Designing a minibinder against RNA polymerase subunit sigma-24

A tryptophan is the most distinctive residue of this site on the bacterial RNA polymerase subunit sigma-24. It lies among helices that offer leucine and alanine side chains, with several arginines nearby.

Target sequence: MTDDREWLERMWSLHAGKVYAYAARRIGRAAAEDVVADTFVVAWRNRRRRPARELPWLYGVARRVVADRRRGEDRRRRLLDRIAAEPGGHDSPSEAAYAALEALGRLAPGDSEALMLTAWEGLTPTEAAAALGVTSASFRMRLSRARRRLLAEMSSGDEVS

Starting binder, 63 residues: DDDDEEVEEELKAKFQKALAKVMSDGASDKDWRKFMRLMMALINRYIFGDDSGLDEFEDLLDD

Computed backbone of the complex, before any changes:
């Protein structure tokens, strides 16, 4: 087995499940397997320039793959609608959780991604900045803005609910 | 597990508390991270119905 193939197999073994979860939480389980496959095709293409931080790099690739797929779909389709189309879940989330998820889905992609990468994928601000291709200072500013915008969306979307 | 209903009710209660905290003045980065992680735990139970969300929020349930 070549050194490149061994590297890719190790990357897959360590990270494919996390890339799957990343994708499923953003565009649903049905599309997530294809996102994983496409992400690792990119990893193979870049095997000669191996990233120092593998998982943040893979999330950056997966983000672009997800974005490409969303351009082929209705851009206004809500995050929860994409997720809820998957079988195998419980009945429904609480009204408060559902409202927060809808508000998150209404944010600009960069704002929602900043919140999710740090909290859901558990990246440090430095790692999340790398995944987004921005500086750590820029990311922290984006995260602060995203939080304010989420609260505004939750208040506005609540409109009596 | 038969404890899923109890876990879900505790998650909902903690989520509502965390939401109130981030809506208040002076919410910290830690408060925000907890709020978002509780949201994710509810999503994971909704989508997957598996223990992967439990591992990610075990420390939150003790808070």
């Amino acid at each position: 087995m070549t050194d490149d193939r061994e590297w890719l197999e190790r990357m897959w073994s360590l990270h494919a499940g996390k890339v799957y979860a990343y994708a499923a939480r953003r565009i649903g389980r049905a599309a997530a397997e294809d996102v994983v496959a496409d992400t690792f095709v990119v990893a193979w293409r870049n095997r000669r320039r191996r990233p120092a931080r593998e998982l943040p790099w893979l999330y950056g690739v997966a983000r672009r793959v997800v974005a490409d797929r969303r351009r082929g779909e209705d851009r206004r389709r809500r995050l929860l609608d994409r997720i809820a189309a998957e079988p195998g879940g419980h009945d429904s989330p609480s009204e408060a959780a559902y409202a927060a998820l809808e508000a998150l889905g209404r944010l600009a992609p960069g704002d929602s991604e900043a919140l999710m990468l740090t909290a859901w994928e558990g990246l440090t601000p430095t790692e999340a900045a790398a995944a987004l291709g921005v500086t750590s200072a820029s990311f922290r500013m984006r995260l602060s803005r995203a939080r304010r915008r989420l609260l505004a969306e939750m208040s506005s979307g609540d409109e009596v609910s | 597990d038969d404890d899923d209903e109890e876990v879900e009710e505790e998650l909902k209660a903690k989520f509502q508390k965390a939401l109130a905290k981030v809506m208040s003045d002076g919410a910290s980065d830690k408060d925000w991270r907890k709020f978002m992680r509780l949201m994710m735990a509810l999503i994971n139970r909704y989508i997957f119905g598996d223990d992967s969300g439990l591992d990610e929020f075990e420390d939150l349930l003790d808070d």

The binder's second helix supplies most of the starting contacts, with Met36, Met39, Met40 and Ile43 gathered around that tryptophan, target Trp120. In each trial a script mutates the reference, meaning the best design so far. Every structure and outcome here is a model's prediction, untested by experiment.

1. Val22→Asp with Trp32→Phe is annotated as sharply reducing predicted affinity. In the reference, binder Trp32 rests against target Arg147 and Leu151, while binder Val22 grazes Leu151. The mutant has no reliable pose. A smaller ring and a charge beside a leucine could each spoil this nonpolar patch, but their effects cannot be separated.

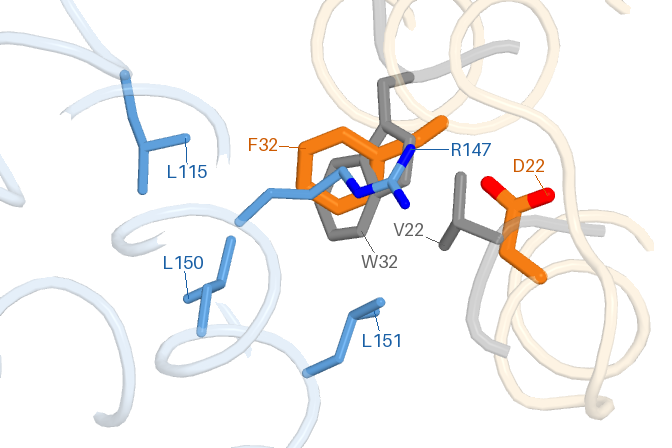
Trp32→Phe and Val22→Asp near target Leu115, Arg147, Leu150 and Leu151, with old side chains gray, new ones orange and target residues blue. Throughout, dashed lines are the polar contacts of just the one model drawn; the text goes by what most predictions agree on, which may be fewer bonds.

2. The Lys12→Ile, Phe35→Asp, Met39→Ile variant is predicted to engage the target far less strongly than the reference. Binder Lys12 starts against target Ser94, Phe35 against Met154, and Met39 against Ala100, Leu101 and Trp120. The mutant cannot be placed with confidence. Putting a carboxylate against methionine is a likely cost, though it is not tested alone.

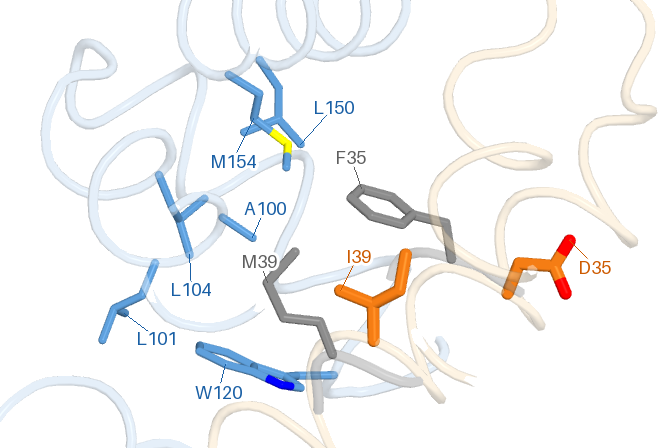
Met39→Ile and Phe35→Asp near target Ala100, Leu101, Trp120 and Met154.

3. With Phe15→Asn, Leu19→Ala and Arg45→Asn in place, the model suggests that the binder plausibly binds worse. In the reference, its Phe15 covers target Ala96 and Ala97, its Leu19 meets Met154, and its Arg45 brushes His90. The new pose is uncertain, perhaps because the first helix has given up so much nonpolar surface.

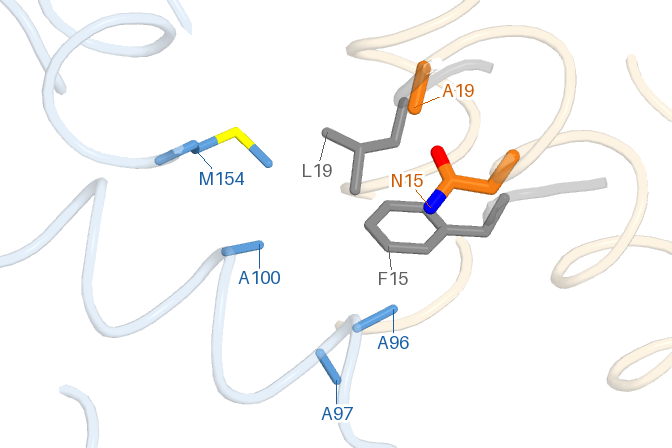
Phe15→Asn and Leu19→Ala near target Ala96, Ala97, Ala100 and Met154.

4. The verdict on Phe15→Tyr with Arg33→Asn is improved predicted binding. Binder Tyr15 keeps target Ala96 but lets go of Ala97, and binder residue 33 trades light contact with target Thr118 and Ala119 for light contact with Arg147. Binder Met39 gains target Leu104. Removing a positive charge near Arg147 may help, but neither mutation can claim the credit. Both enter the reference.

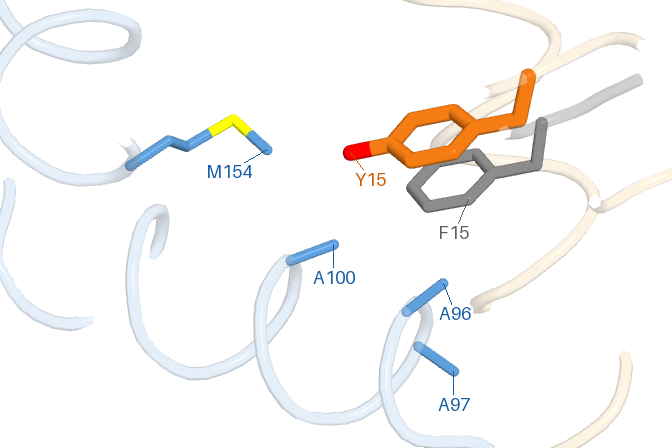
Phe15→Tyr near target Ala96, Ala97, Ala100 and Met154.

5. Under Tyr15→Val and Met39→Asn, the modelled interface becomes much weaker. Binder Val15 scarcely reaches target Ala96. Binder Met39 lies against target Ala100, Leu104 and Met154, whereas Asn39 only skims Ala96, Ala97 and Ala100. The shorter side chains probably leave this hydrophobic surface poorly covered.

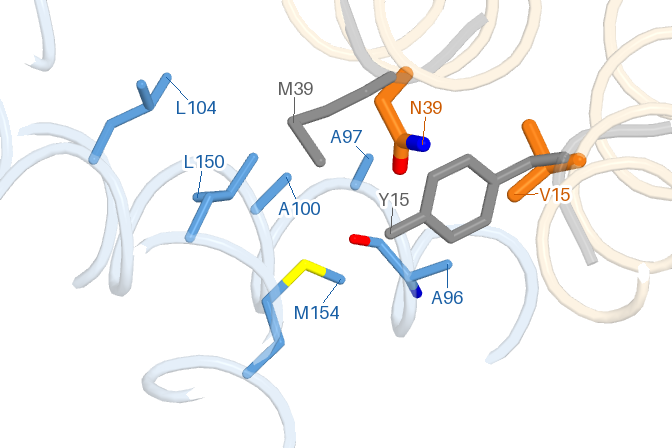
Met39→Asn and Tyr15→Val near target Ala96, Ala100, Leu104 and Met154.

6. Glu8→Asp is annotated as roughly neutral for predicted affinity. The shorter acid loses a marginal contact with target Ser94. The pose shifts, and binder Ile47 leaves target Arg25 for Ala97, Tyr98 and Leu101, while binder Met39 loses target Leu104. Gains and losses seem to balance, and the reference stands.

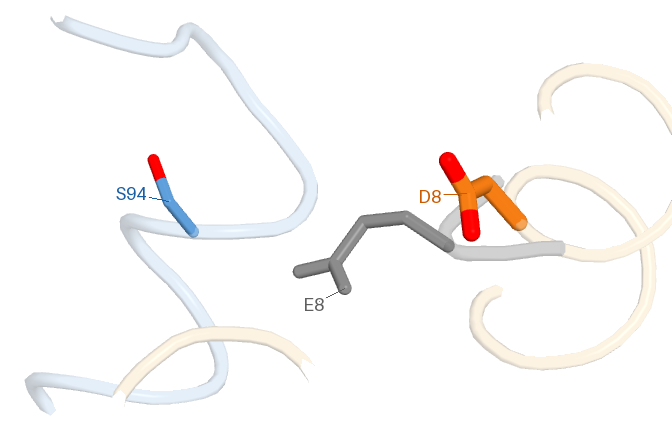
Glu8→Asp near target Ser94.

7. The Asp29→Glu, Phe48→Asn variant is expected to engage the target about as strongly as the reference. Binder Glu29 preserves the salt bridge to target Arg147. Binder Asn48 gives up the phenylalanine's contacts with target Tyr20, Ala21 and Ala24, and its backbone hydrogen bond to target Arg29. Those contacts may be dispensable, or offset by new packing elsewhere. Neither mutation is kept.

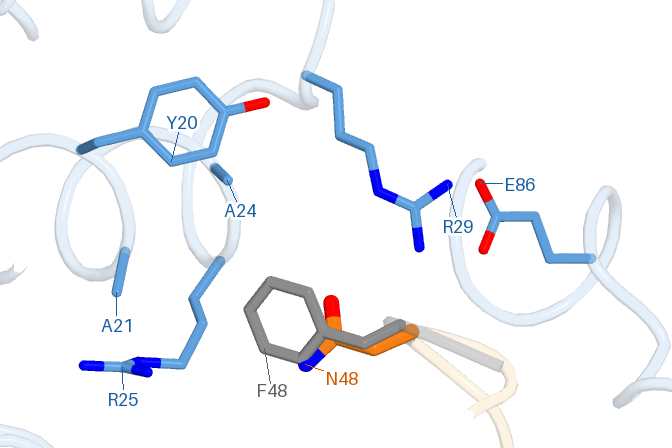
Phe48→Asn near target Tyr20, Ala21, Ala24 and Arg29.

8. With Trp32→Tyr and Ile43→Leu, the computed binding is plausibly worse. Binder Tyr32 still meets target Arg147 and Leu151, and Leu43 adds Ala97 to the isoleucine's partners, Ala100, Leu101 and Trp120. However, binder Asp29 loses its salt bridge to target Arg147, and binder Met39 loses Leu104. Even conservative swaps can apparently unsettle their neighbours.

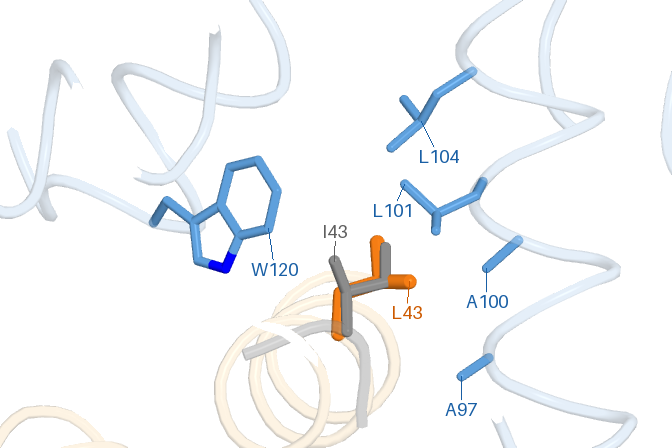
Ile43→Leu near target Ala97, Ala100, Leu101 and Trp120.

9. The verdict on Glu56→Lys is reduced predicted binding. Glu56, in the binder's third helix, forms a salt bridge with target Arg25, while the lysine finds no lasting partner. The reversal removes an attraction and may add repulsion, which new contacts elsewhere evidently do not repay.

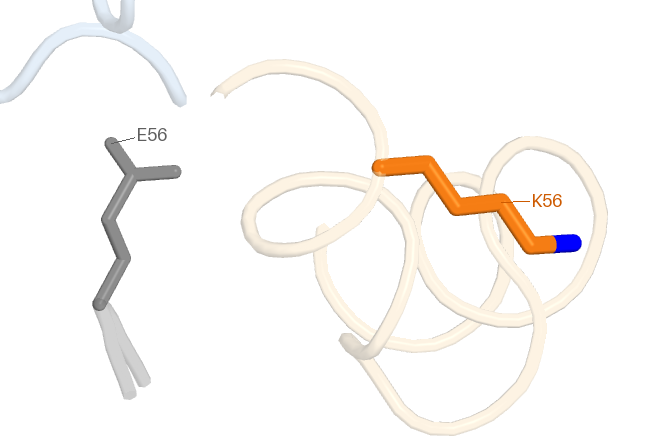
Glu56→Lys, with the old binder laid onto the new pose and no target residue close enough to draw.

10. Under Leu42→Gln and Tyr46→Leu, the modelled interface becomes weaker. Binder Tyr46 lies along target Ile83, His90, Ser92 and Pro93, and hydrogen-bonds to the backbone of Ser92 and Ser94. Leu46 contacts Ile83, Pro93 and Tyr98 without those bonds. Binder Gln42 brings a polar amide against target Ala97, so either mutation could be responsible.

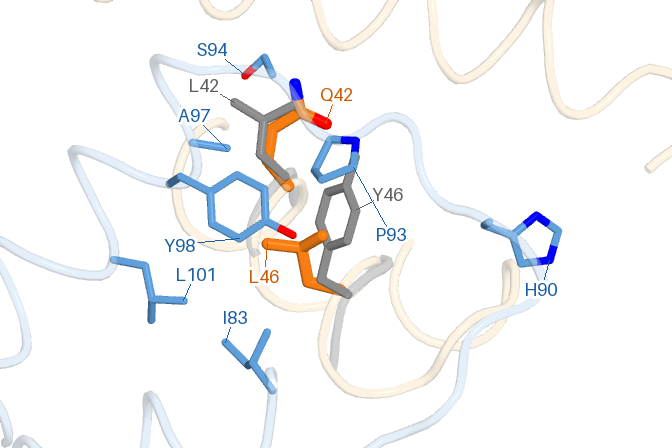
Tyr46→Leu and Leu42→Gln near target Ile83, Pro93, Ala97 and Tyr98.

11. Arg45→Leu with Asp50→Tyr is annotated as about neutral for predicted affinity. Binder Arg45 leans on target His90 and the loop residue Asp50 grazes it, but neither replacement holds a target contact. New hydrogen bonds, from binder Asn33 to target Arg147 and binder Asn44 to target Trp120, may compensate. The reference stands.

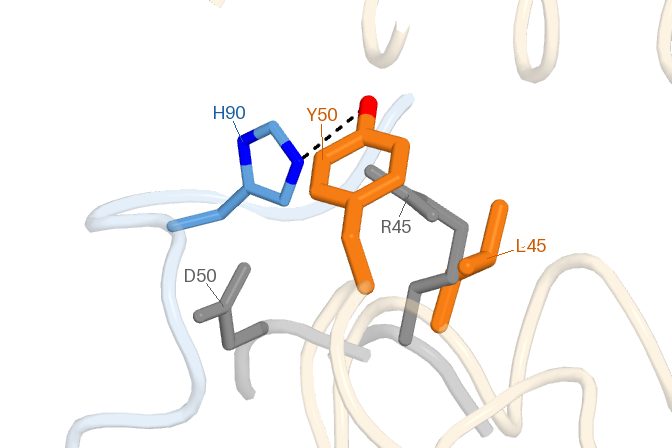
Arg45→Leu and Asp50→Tyr near target His90.

12. The Asp4→Tyr, Asp50→Glu, Glu56→Leu variant is predicted to engage the target much as the reference does, and is not kept. Binder Tyr4 newly reaches target His90, Glu50 drifts away from it, and Leu56 forfeits the salt bridge to target Arg25. Compared with trial 9, this suggests that losing the acid at 56 is easier to bear than reversing it, although Tyr4 may mask a cost.

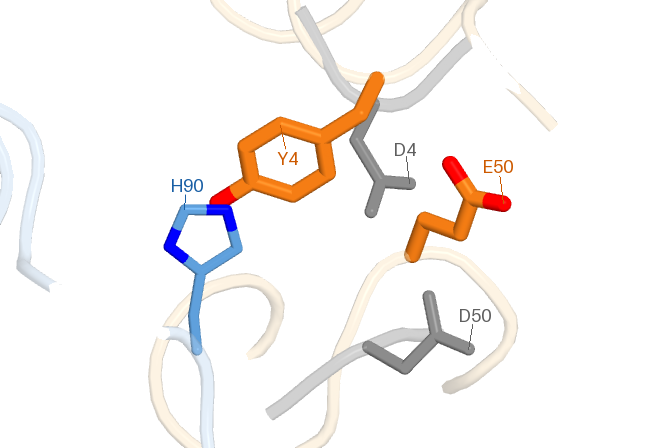
Asp4→Tyr and Asp50→Glu near target His90.

13. With Val22→His and Tyr46→Ile, the model suggests that the binder plausibly binds far worse. Binder His22 presses a polar ring against target Leu151. Binder Ile46 lacks the tyrosine's hydrogen bonds and settles against target Pro93, Ala97, Tyr98 and Leu101. Packing remains extensive, so the contacts do not readily explain the size of the drop.

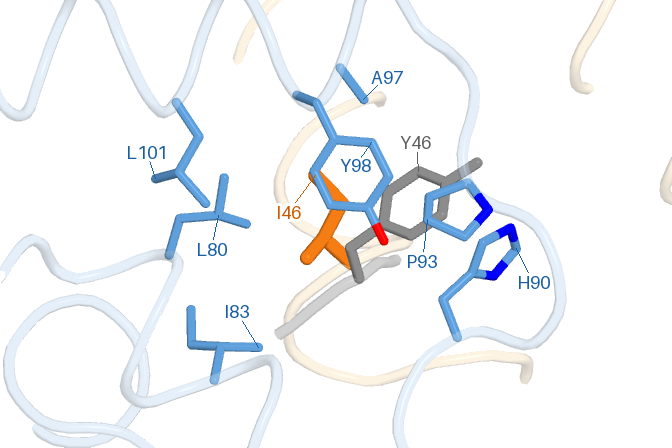
Tyr46→Ile near target Pro93, Ala97, Tyr98 and Leu101.

14. The verdict on Tyr46→Gly is improved predicted binding. Binder Gly46 only brushes target Gly89 and His90, and the pose shifts. Binder Tyr15 now hydrogen-bonds to the backbone of target Ala96 and meets Ala97, and binder Asn33 reaches Ala119, while binder Ile43 leaves Trp120. The tyrosine's own bonds are therefore dispensable. Removing the side chain may let the helix settle in a way that leucine and isoleucine do not. Gly46 enters the reference.

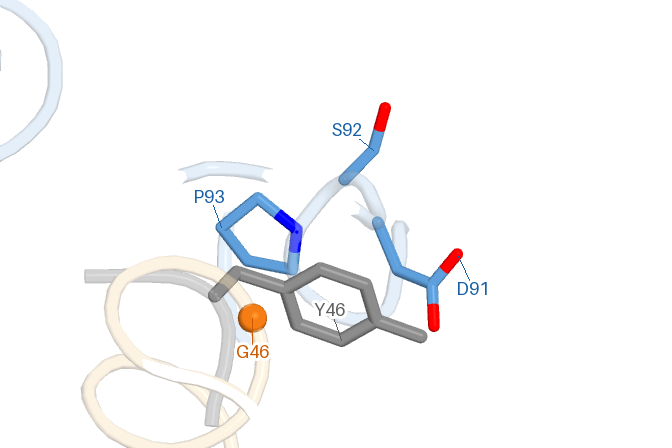
Tyr46→Gly near target Asp91, Ser92 and Pro93, with the old binder laid onto the new pose.

15. Under Met23→Glu and Ile43→Phe, the modelled interface becomes neither stronger nor weaker. Binder residue 23 stays at the fringe of target Leu151. Binder Phe43 retains target Ile83 and Leu101, exchanging Ala97 and Tyr98 for Pro93. Binder Asp29 gains a salt bridge to target Arg140, but Tyr15 loses its recent gains. The ring seems tolerated, and the reference stands.

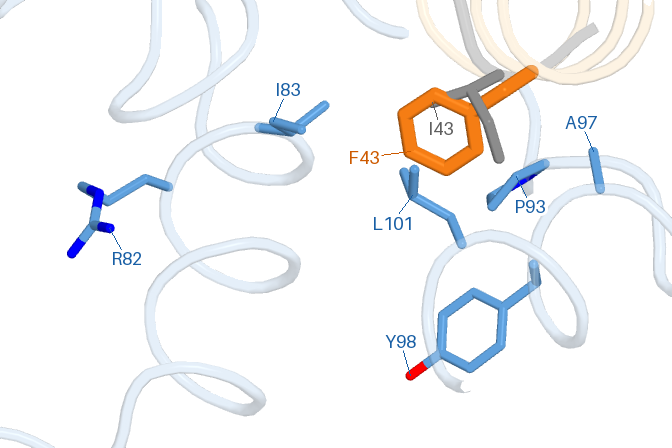
Ile43→Phe near target Ile83, Pro93, Tyr98 and Leu101.

16. The set Lys12→Leu, Met40→Gly and Ile43→Met is annotated as sharply reducing predicted affinity. Binder Leu12 sits closer to target Ser94, but Gly40 all but loses the methionine's contact with Trp120. Binder Met43 leaves target Ile83, Ala97 and Tyr98 for Arg25 and Trp120, and binder Asn33 and Arg37 release target Ala119. Glycine may both uncover the tryptophan and loosen the helix, though its share is unknown.

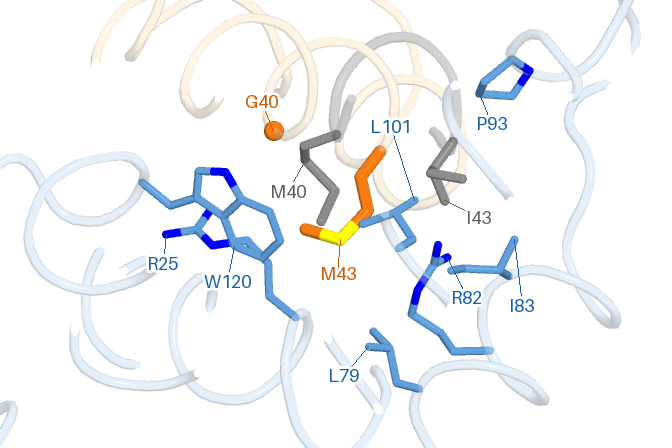
Ile43→Met and Met40→Gly near target Arg25, Ile83, Leu101 and Trp120.

17. The Met40→Asn, Phe48→Tyr, Leu54→Ile variant is predicted to engage the target more strongly than the reference. Binder Asn40 stays against target Trp120 and adds a hydrogen bond to Arg82. Binder Tyr48 keeps target Arg29 and gains Glu86, while residue 54 has no stable target contact before or after. Binder Asp50 forms a salt bridge with target Arg29. Polar groups plausibly suit this arginine-rich edge, but no mutation is isolated. All three enter the reference.

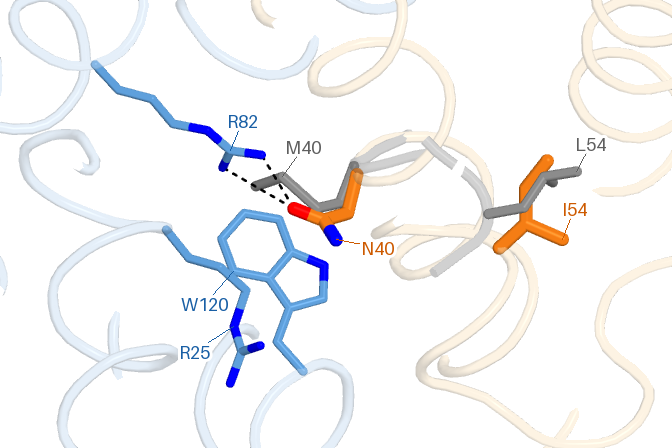
Met40→Asn and Leu54→Ile near target Arg25, Arg82 and Trp120.

18. With Glu8→Val, Asp29→Gln and Asp50→Tyr, the computed binding is plausibly far worse. Binder Val8 loses a faint contact with target Ser94, Gln29 reduces the Arg147 salt bridge to a hydrogen bond, and Tyr50 abandons the bridge to target Arg29. Removing acids that face arginines is the likely cost. Asp50→Tyr is tolerated in trial 11, but there the aspartate has no salt bridge to lose.

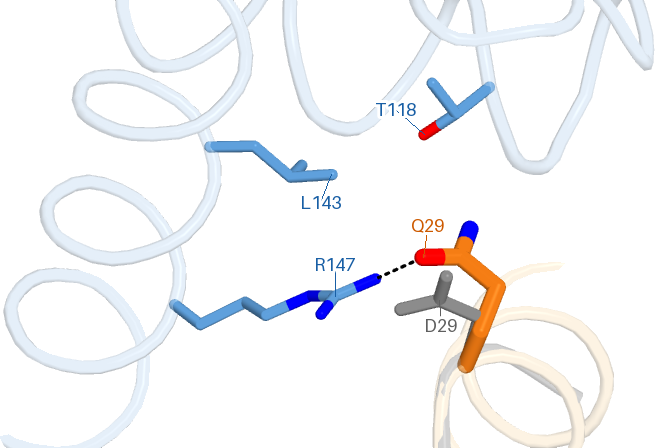
Asp29→Gln near target Thr118, Leu143 and Arg147.

The best design overall comes from trial 17 and carries Phe15→Tyr, Arg33→Asn, Met40→Asn, Tyr46→Gly, Phe48→Tyr and Leu54→Ile. Its predicted binding is far better than that of the starting design, and its interface is modelled with confidence.

Final binder: DDDDEEVEEELKAKYQKALAKVMSDGASDKDWNKFMRLMNALINRGIYGDDSGIDEFEDLLDD

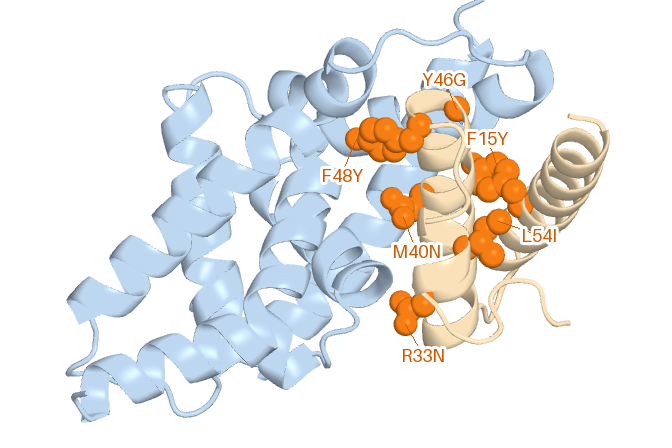
The whole final complex, with the target pale blue, the binder pale orange and side chains that differ from the start as orange spheres.

The predictions favor a hydrophobic core along the binder's second helix. Its Trp32 covers target Leu115, Arg147 and Leu151, Phe35 meets Met154, Met39 meets Ala100, and Ile43 fits against Ala97, Tyr98 and Leu101. Binder Met36, never mutated, lies against target Leu104, Leu115, Ala119 and Trp120. An aromatic ring at binder position 15 suits target Ala96.

Around this core, the predictions favor polar partners for the target's arginines: acids at binder positions 29, 50 and 56 for Arg147, Arg29 and Arg25 respectively, and Asn40 and Asn44 for Arg82. Glycine is preferred at binder position 46, beside the target's loop.

The predictions argue against lysine at binder position 56. They also disfavor designs with small or polar residues at 15, 35 or 39, smaller rings at 32, polar residues at 22, glycine at 40, branched side chains at 46, or the acids at 29 and 50 removed together. These latter warnings rest on combined mutations, so each is tentative.